# Substitutions in a nanobody against a Chloroflexota VOC family protein

The target is a VOC family protein from Chloroflexota.

Target sequence: MRQLVELALFTQDVPALVAFYGNLLGGPPAFQSEGMALFQLEGLHIMIHHREPPEPGYEADPDWPPNEDHFAVAVRSLDEDWVESTFGSAPGSIPPATYPWGRSAYTRDPDGRLVEMQET

Starting nanobody, numbered sequentially along the chain: QVQLAETGGGLVQPGGARTLSCAASESTSGVMAMGWYRQAPGKPRELVAEITAYGYTNYGDSLKGRFTISRDNAANTVNLQMNNLAPEDTALYYCNALYSHGLDFAEYWGQGTQVTVSS

Folding the sequences together gives this model.
């Protein structure tokens, strides 16, 4: 069984979300900058990240990861777990690519929720 | 352990340009954010620039436009392009990185590289 490892929350107001989740979770973030914060839980981290609002004529950069709330599940091998699956058939899916944190792919559930498959 | 090594410091003339580079001893895999800070004698350390894994960039006050941070994953580096340098930019410049190690994370700092703008 794969493990849930990350909840990613995007916001226009990082300090406000940090204050809310710090109170809810009972402690400060383990890291905070102007653009992001991380809460370390057992087996899971919550990333809070700044989201720029769209400008007129703005289009998402297809080479960057989605700037949208999601959760991540750890996978062993995207070359097997993605290729031998139907996850790439979902509208708005993003095939395996290399990002600063490592390799990831993205799919959407039947209700359109973004899900990251993060290679460990 | 991740070690960060800054390069590119030195003496520069006013109005000149310089690129600082920060190389990580391990893969850029697991990077959540990287940045540059500086400290001049008698002043507190201040943010120069940061870049997150999602591409968000932020700059210290009045540095945007003159300074540009970028990440080069192929070279395993983060770079700071500094243009139109002035004596007030004289400082020790530190690289900083936030790494994710499995389900934990850690913040690392370099030893710093000196930039001196002659008057």
């Amino acid at each position: 069984m794969r493990q849930l490892v990350e909840l990613a929350l995007f916001t226009q107001d990082v300090p406000a979300l940090v204050a809310f989740y710090g109170n809810l979770l009972g402690g400060p973030p383990a890291f905070q900058s102007e653009g992001m914060a991380l809460f370390q839980l057992e087996g899971l981290h919550i990333m809070i990240h700044h989201r720029e609002p769209p400008e007129p004529g703005y289009e998402a950069d297809p080479d960057w990861p989605p700037n949208e709330d999601h959760f991540a599940v750890a996978v062993r091998s995207l070359d097997e777990d993605w290729v031998e699956s139907t996850f790439g058939s979902a509208p708005g899916s993003i095939p395996p690519a290399t990002y600063p944190w490592g390799r990831s792919a993205y799919t959407r559930d039947p209700d359109g929720r973004l899900v990251e498959m993060q290679e460990t | 352990q991740v070690q960060l090594a800054e390069t590119g410091g030195g003496l520069v003339q006013p109005g000149g340009a310089r690129t600082l580079s920060c190389a990580a001893s391990e893969s850029t895999s697991g990077v959540m954010a990287m940045g540059w800070y500086r400290q001049a004698p008698g002043k507190p350390r201040e943010l120069v620039a940061e870049i997150t894994a999602y591409g968000y960039t932020n700059y210290g006050d009045s540095l945007k436009g003159r300074f540009t941070i970028s990440r080069d994953n192929a070279a395993n580096t983060v770079n700071l392009q500094m243009n139109n340098l002035a004596p007030e930019d004289t400082a020790l410049y530190y690289c900083n990185a936030l790494y994710s190690h499995g389900l934990d994370f850690a913040e690392y700092w370099g030893q710093g590289t000196q930039v001196t703008v002659s008057s």

Every structure and every effect on binding described here is computed, not measured.

## Trial 1: E50D

Suppose the nanobody carries E50D: does it become a poorer binder? Yes, the prediction is poorer than for the parent, meaning the best design so far. The binder's Glu50, in CDR2, hydrogen-bonds to target Ser33, whereas the Asp variant cannot be placed reliably on the target. Aspartate keeps the charge but is one carbon shorter, so reach probably matters.

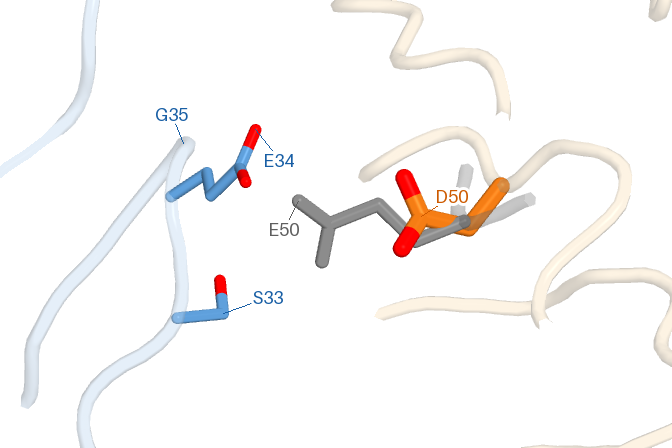
E50D near target Ser33, Glu34 and Gly35, with the old side chain gray, the new one orange and target residues blue. Only one of the repeated predictions is pictured each time, with dashes for its possible hydrogen bonds; some don't hold up in repeat predictions, and the text doesn't count them.

## Trial 2: V31P and A33R

Do V31P and A33R leave binding intact? No, they are predicted to impair it. In the parent's CDR1, Val31 makes a backbone hydrogen bond with target Pro100, and Ala33 grazes target Met36. The variant's pose is uncertain. Proline lacks a backbone NH and arginine needs far more room than alanine, so either could be responsible.

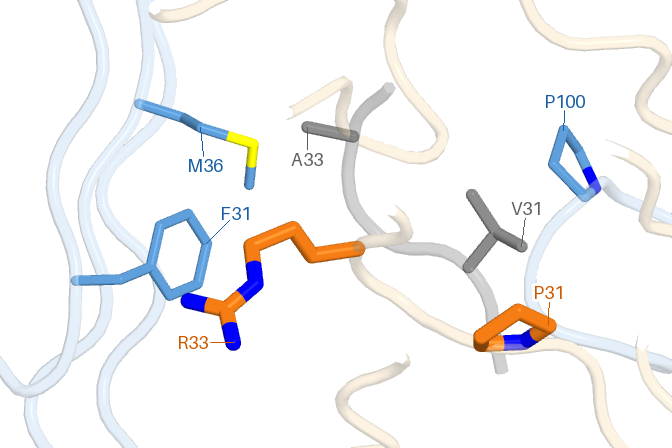
V31P and A33R with target Phe31, Met36 and Pro100.

## Trial 3: E50T and Y56S

Does a variant with E50T and Y56S lose or gain affinity? It loses heavily in the prediction. The parent's Glu50 bonds to target Ser33, while Tyr56, also in CDR2, rests against target Gly35, His49 and His50. No dependable pose emerges for the variant, though shrinking both side chains plausibly removes a polar anchor and a broad packing surface together.

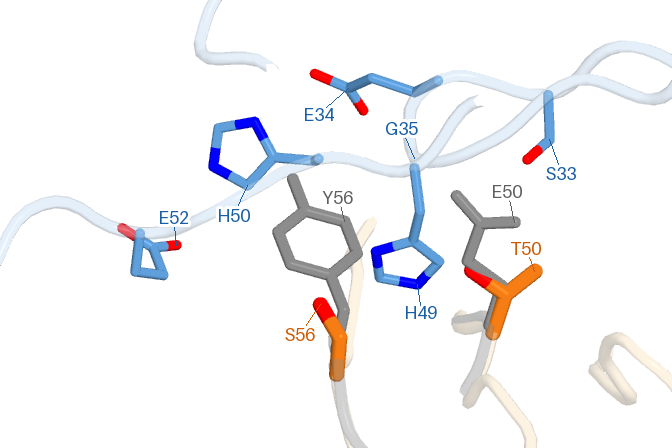
E50T and Y56S, overlaid on the parent's pose, with target Ser33, Glu34, Gly35, His49 and His50.

## Trial 4: T52D

Is T52D a good or bad idea for binding? A bad one, as predicted affinity drops. Thr52 in CDR2 lies against target Met36 and His49 and hydrogen-bonds to the histidine. Asp52 keeps the Met36 contact but bonds to target Ser33 instead. The nanobody shifts, and its Glu50 loses its own bond to Ser33, suggesting that the two carboxylates compete.

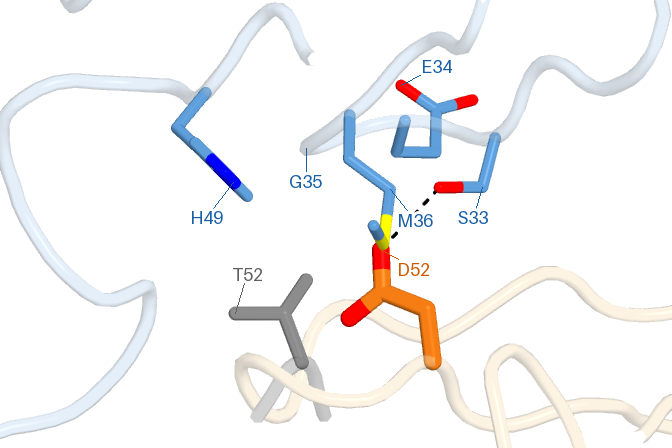
T52D with target Ser33, Met36 and His49.

## Trial 5: T28K and M32L

Is there any binding penalty from T28K and M32L? None is predicted, and no bonus either, so the parent stays. In CDR1, Thr28 only brushes target Pro100, and Lys28 finds no lasting partner. Met32 packs against target Met36, whereas Leu32 merely skims Met36, Leu38 and Trp101. The binder's Leu98 picks up contact with Met36, perhaps compensating.

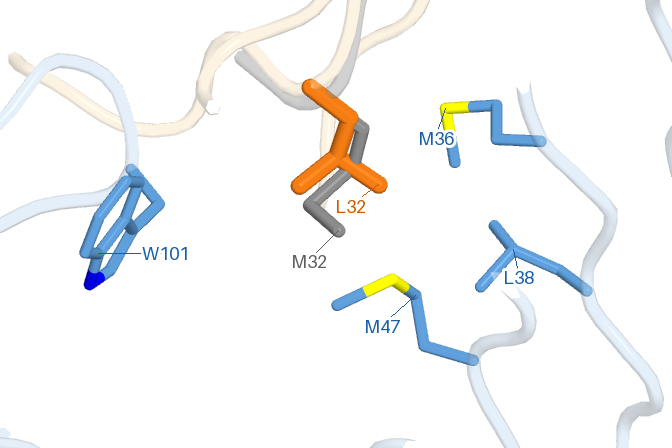
M32L with target Met36, Leu38, Met47 and Trp101.

## Trial 6: E50Y and E107I

With E50Y and E107I in place, would the nanobody bind more poorly? Yes, according to the prediction. The pair replaces the glutamate that bonds to target Ser33 and a CDR3 glutamate that leans on target Phe31. The resulting pose is too uncertain to interpret, although the loss fits the earlier results at binder position 50.

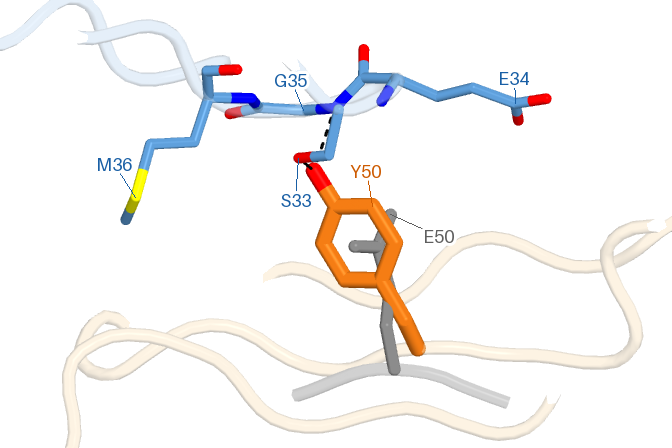
E50Y with target Ser33, Glu34, Gly35 and Met36.

## Trial 7: Y54F and F105Q

Does binding survive Y54F and F105Q unharmed? No, it is predicted to weaken. In CDR2, Phe54 keeps the tyrosine's packing against target Phe10, Met47, His49, Pro65 and Trp101. In CDR3, Gln105 retains the phenylalanine's contacts with target Leu38 and Gln40, adding Phe31 and a hydrogen bond to Gln40.

These local contacts do not explain the decline. Elsewhere, though, the binder's Thr52, Asn58 and Leu103 each lose an interaction.

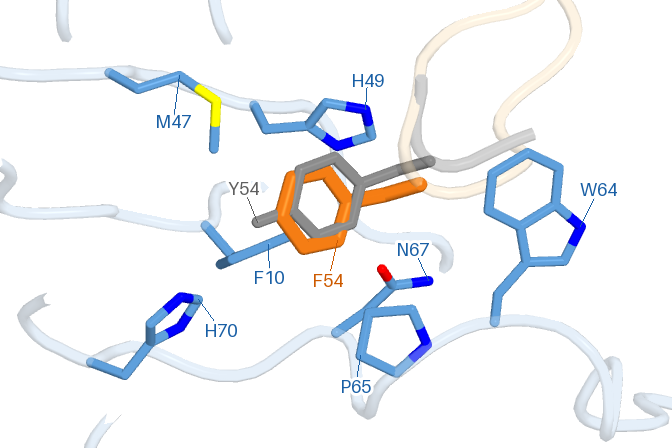
Y54F with target Phe10, Met47, His49 and Pro65.

## Trial 8: L98W and F105T

Is affinity gained or lost with L98W and F105T? It is predicted to be lost. Leu98 in CDR3 touches target Phe31 and Leu38, but the larger Trp98 holds only Phe31. Thr105 makes just glancing contact with target Leu38 and Gln40, where phenylalanine packed. Both substitutions loosen contact around Leu38, a likely cause that cannot be assigned to either alone.

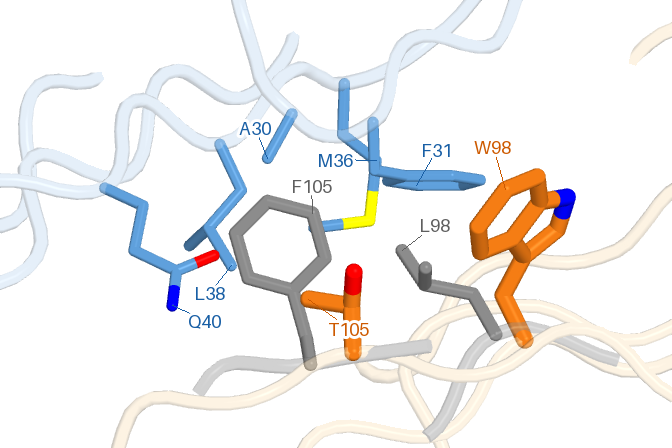
L98W and F105T with target Ala30, Phe31, Leu38 and Gln40.

## Trial 9: M32R and D104Q

Are M32R and D104Q good or bad for binding? Good: predicted affinity rises, and this variant becomes the parent. Binder residue 32 trades packing against target Met36 for a salt bridge with target Glu6, an acid well suited to arginine's long, positively charged side chain. Residue 104 in CDR3 only grazes target Gln40 before and after.

The salt bridge is the likelier explanation, but removing the aspartate's charge may also help against this acidic target.

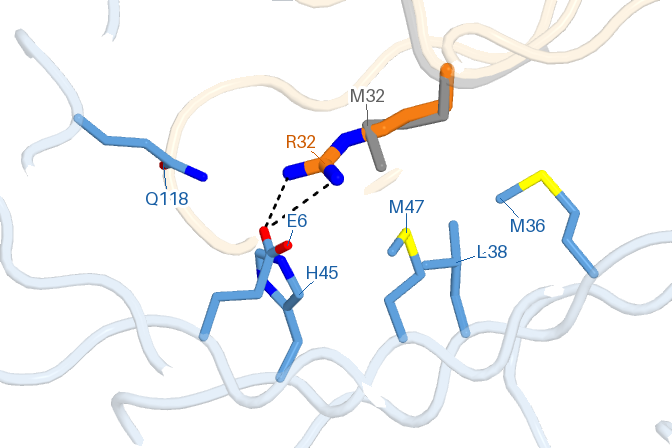
M32R with target Glu6, Met36 and Met47.

## Trial 10: L98F

Does L98F carry a binding penalty? No, it brings a predicted bonus and is carried forward. In the current parent, Leu98 packs only against target Phe31, while Phe98 also reaches Leu38 and Met47. The binder's Arg32 gains packing with target Met36, Met47 and Trp101, although its Thr52 lets go of target His49. A flat aromatic ring seems to fill this hydrophobic patch better than leucine.

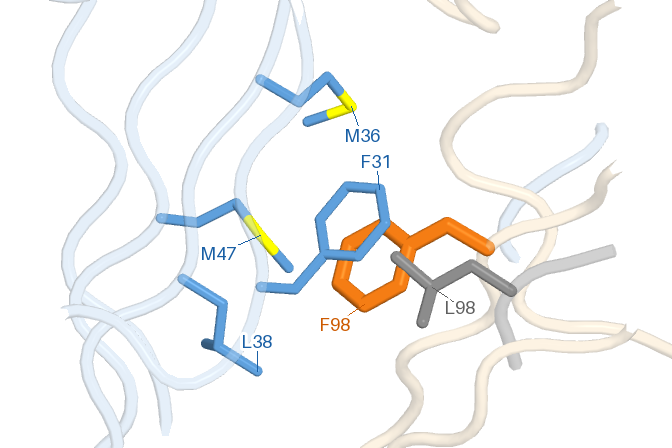
L98F with target Phe31, Met36, Leu38 and Met47.

## Trial 11: Y54E and Y56W

Suppose Y54E and Y56W are added: is this a poorer binder? Yes, it is predicted to be. Tyr54 sits against target Phe10, Met36, His49 and Trp101, while Glu54 offers only a hydrogen bond to His49. Trp56 extends the tyrosine's contacts with target Gly35 and His50 to Glu34 and Glu52, with two new hydrogen bonds.

CDR1 also loses its backbone bonds to target Pro100 and Trp101. These losses and the missing ring at 54 probably outweigh whatever tryptophan adds.

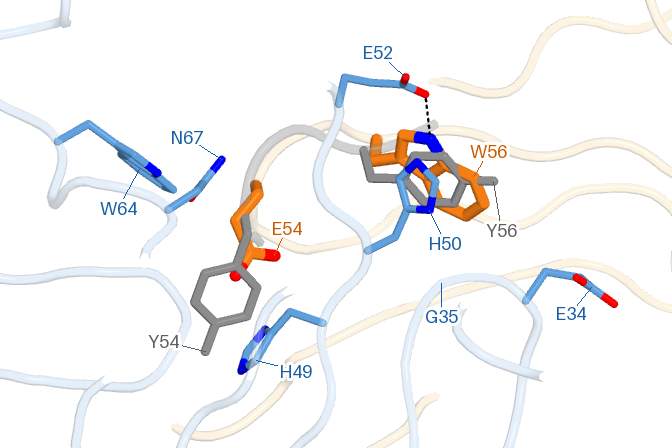
Y54E and Y56W with target Glu34, Gly35, His49, His50 and Glu52.

## Trial 12: E50K

Does E50K leave binding intact? No, the predicted damage is severe. The binder's Glu50 now bonds to target Ser33 and the backbone of Glu34 and Gly35, whereas Lys50 scarcely reaches Phe31 and Ser33. A carboxylate can accept hydrogen bonds from backbone NH groups and lysine's ammonium cannot, which may be why a positive charge fares badly even beside an acidic target residue.

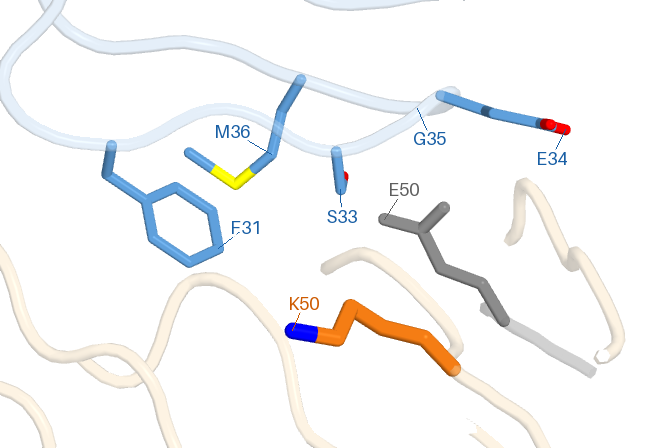
E50K with target Phe31, Ser33, Glu34 and Gly35.

## Trial 13: V31I and N58L

Do V31I and N58L cost affinity or add it? They add it in the prediction, and both enter the parent. Ile31 keeps valine's backbone bond with target Pro100 but loses the packing there. In CDR2, Asn58 touches only target Glu34, while Leu58 also covers Gly35 and His50. The binder's Tyr56 leaves Gly35, packs against target Arg51 and bonds to target Asn67. The broader CDR2 contact is a plausible cause, though neither substitution is tried alone.

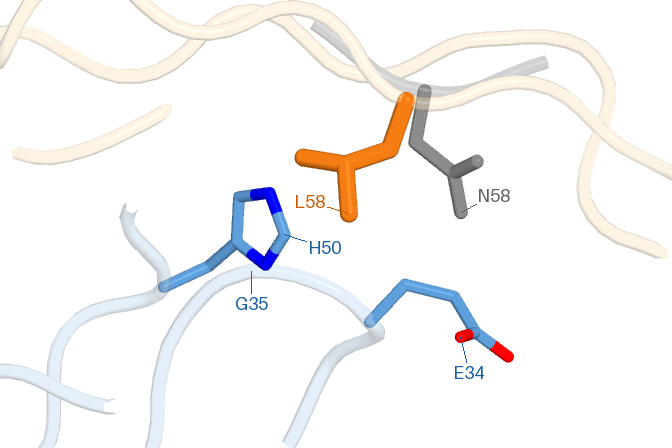
N58L with target Glu34, Gly35 and His50.

## Trial 14: S100N and F105I

Is combining S100N and F105I a good or bad idea? Bad, with a steep fall in predicted binding. In CDR3, Ser100 rests on target Met47, whereas Asn100 bonds to target His45. Ile105 keeps the phenylalanine's contacts with target Ala30, Leu38 and His45 but loses Gln40.

The whole pose moves, costing the binder's Arg32, Glu50 and Tyr54 an interaction each. That spreading disturbance may explain the size of the loss.

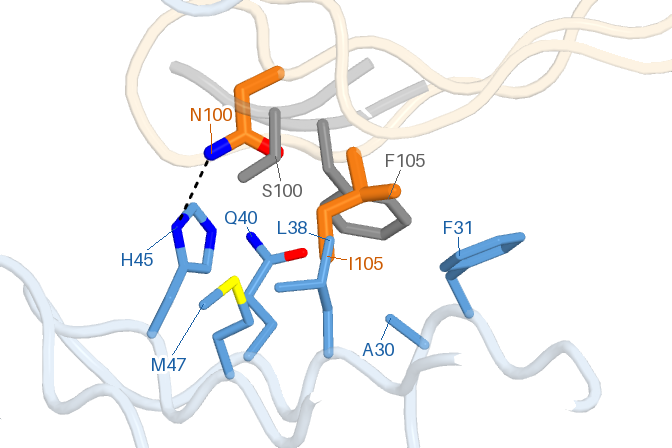
S100N and F105I with target Ala30, Leu38, Gln40, His45 and Met47.

## Trial 15: Y54M and L103K

Is there a penalty for Y54M and L103K? Yes, a large one is predicted. The parent's Tyr54 occupies an aromatic-rich site and bonds to target His49, while Leu103 in CDR3 nestles against target Val5, Gly43, Leu44 and His45. The variant has no trustworthy pose. Losing the ring, putting a charge against nonpolar residues, or both could account for this.

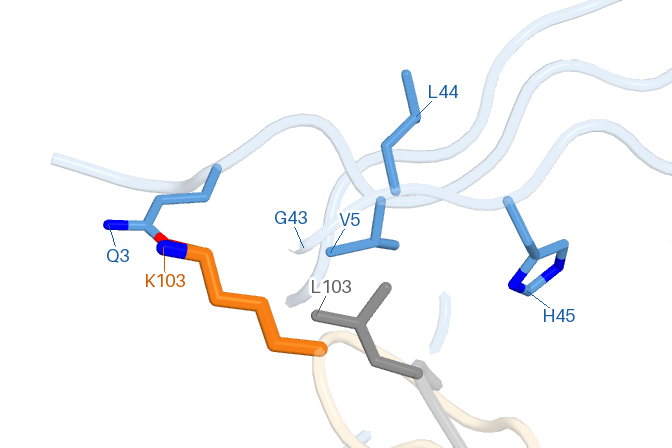
L103K with target Val5, Gly43, Leu44 and His45.

## Trial 16: T52L

Would T52L make the nanobody a poorer binder? No, it is predicted to be about as good, and the parent is retained. Leu52 keeps threonine's contacts with target Gly35 and Met36 and adds His49 and His50. Meanwhile the binder's Tyr54 gives up packing on Met36 and His49 for target Trp64 and Pro65. The gains and losses appear to cancel.

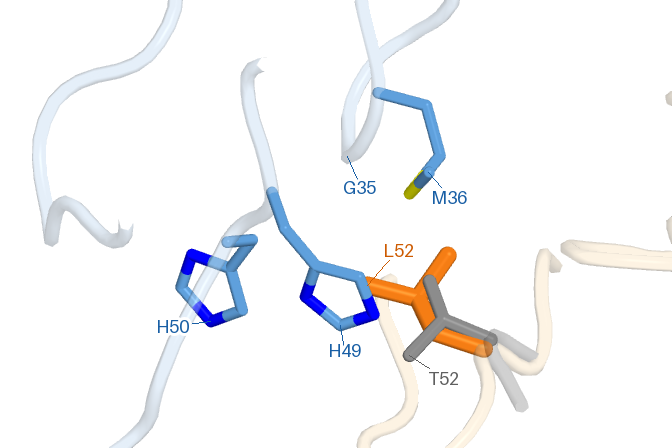
T52L with target Gly35, Met36, His49 and His50.

## Trial 17: G30D and L58I

Is binding preserved with G30D and L58I? No, it is predicted to suffer. Asp30 in CDR1 keeps glycine's backbone bond with target Pro100 and adds contact with target Trp101. Ile58 holds target Glu34 and His50 but misses Gly35, which leucine covered, and the binder's Tyr54 loses its backbone bond to target Asn67. Either isoleucine's different branching or the loss of glycine's flexibility could be at work.

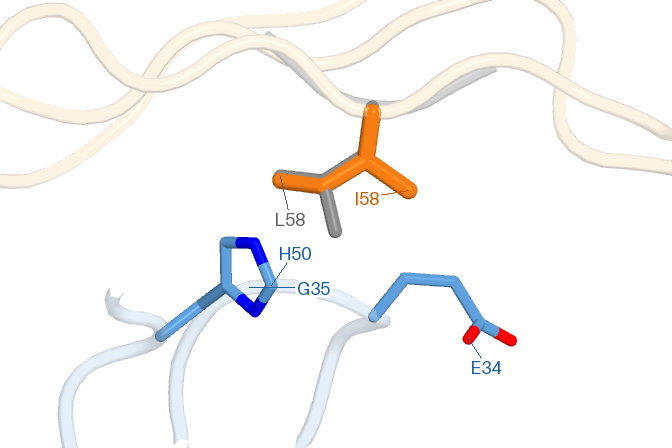
L58I with target Glu34, Gly35 and His50.

## The best design and what the target wants

The best design is the trial 13 variant, carrying V31I, M32R, N58L, L98F and D104Q. It has a confidently modelled interface and is predicted to bind far better than the starting nanobody.

Its sequence: QVQLAETGGGLVQPGGARTLSCAASESTSGIRAMGWYRQAPGKPRELVAEITAYGYTLYGDSLKGRFTISRDNAANTVNLQMNNLAPEDTALYYCNAFYSHGLQFAEYWGQGTQVTVSS

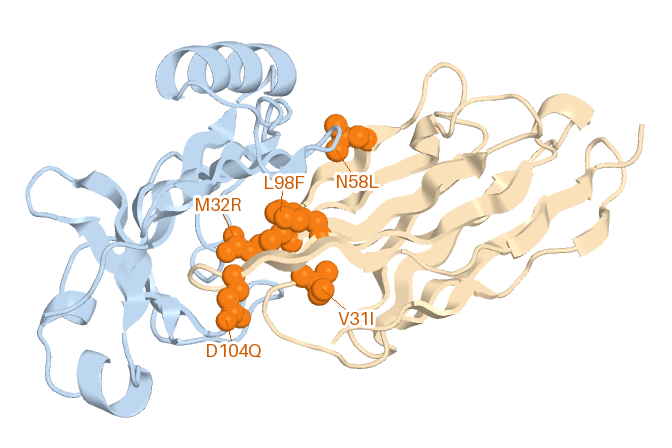
The final complex, with the target pale blue, the binder pale orange and side chains that differ from the start as orange spheres.

The predictions favor two charged anchors on the binder: Glu50 against the target's Ser33–Gly35 loop, and Arg32 paired with target Glu6. Every variant replacing Glu50 fares worse, even the one with aspartate. CDR1 also holds target Pro100 through the backbone of residues 30 and 31, which argues against proline there.

Around these anchors, the predictions favor well-fitted aromatic and nonpolar side chains. Phe98 covers target Phe31, Met36, Leu38 and Met47, and is the only substitution shown to help on its own. Tyr54 sits among target Phe10, His49 and Trp101, with Tyr56 and Leu58 beside target His50. Leu103 and Phe105 cover the surface around target His45. Support for these five comes from paired substitutions, so it is less direct.

Binder position 52 tolerates threonine or leucine, but aspartate is disfavored. The predictions also discourage shrinking the contacting rings or placing charge at 54 or 103, and a new hydrogen bond does not appear to repay lost packing elsewhere.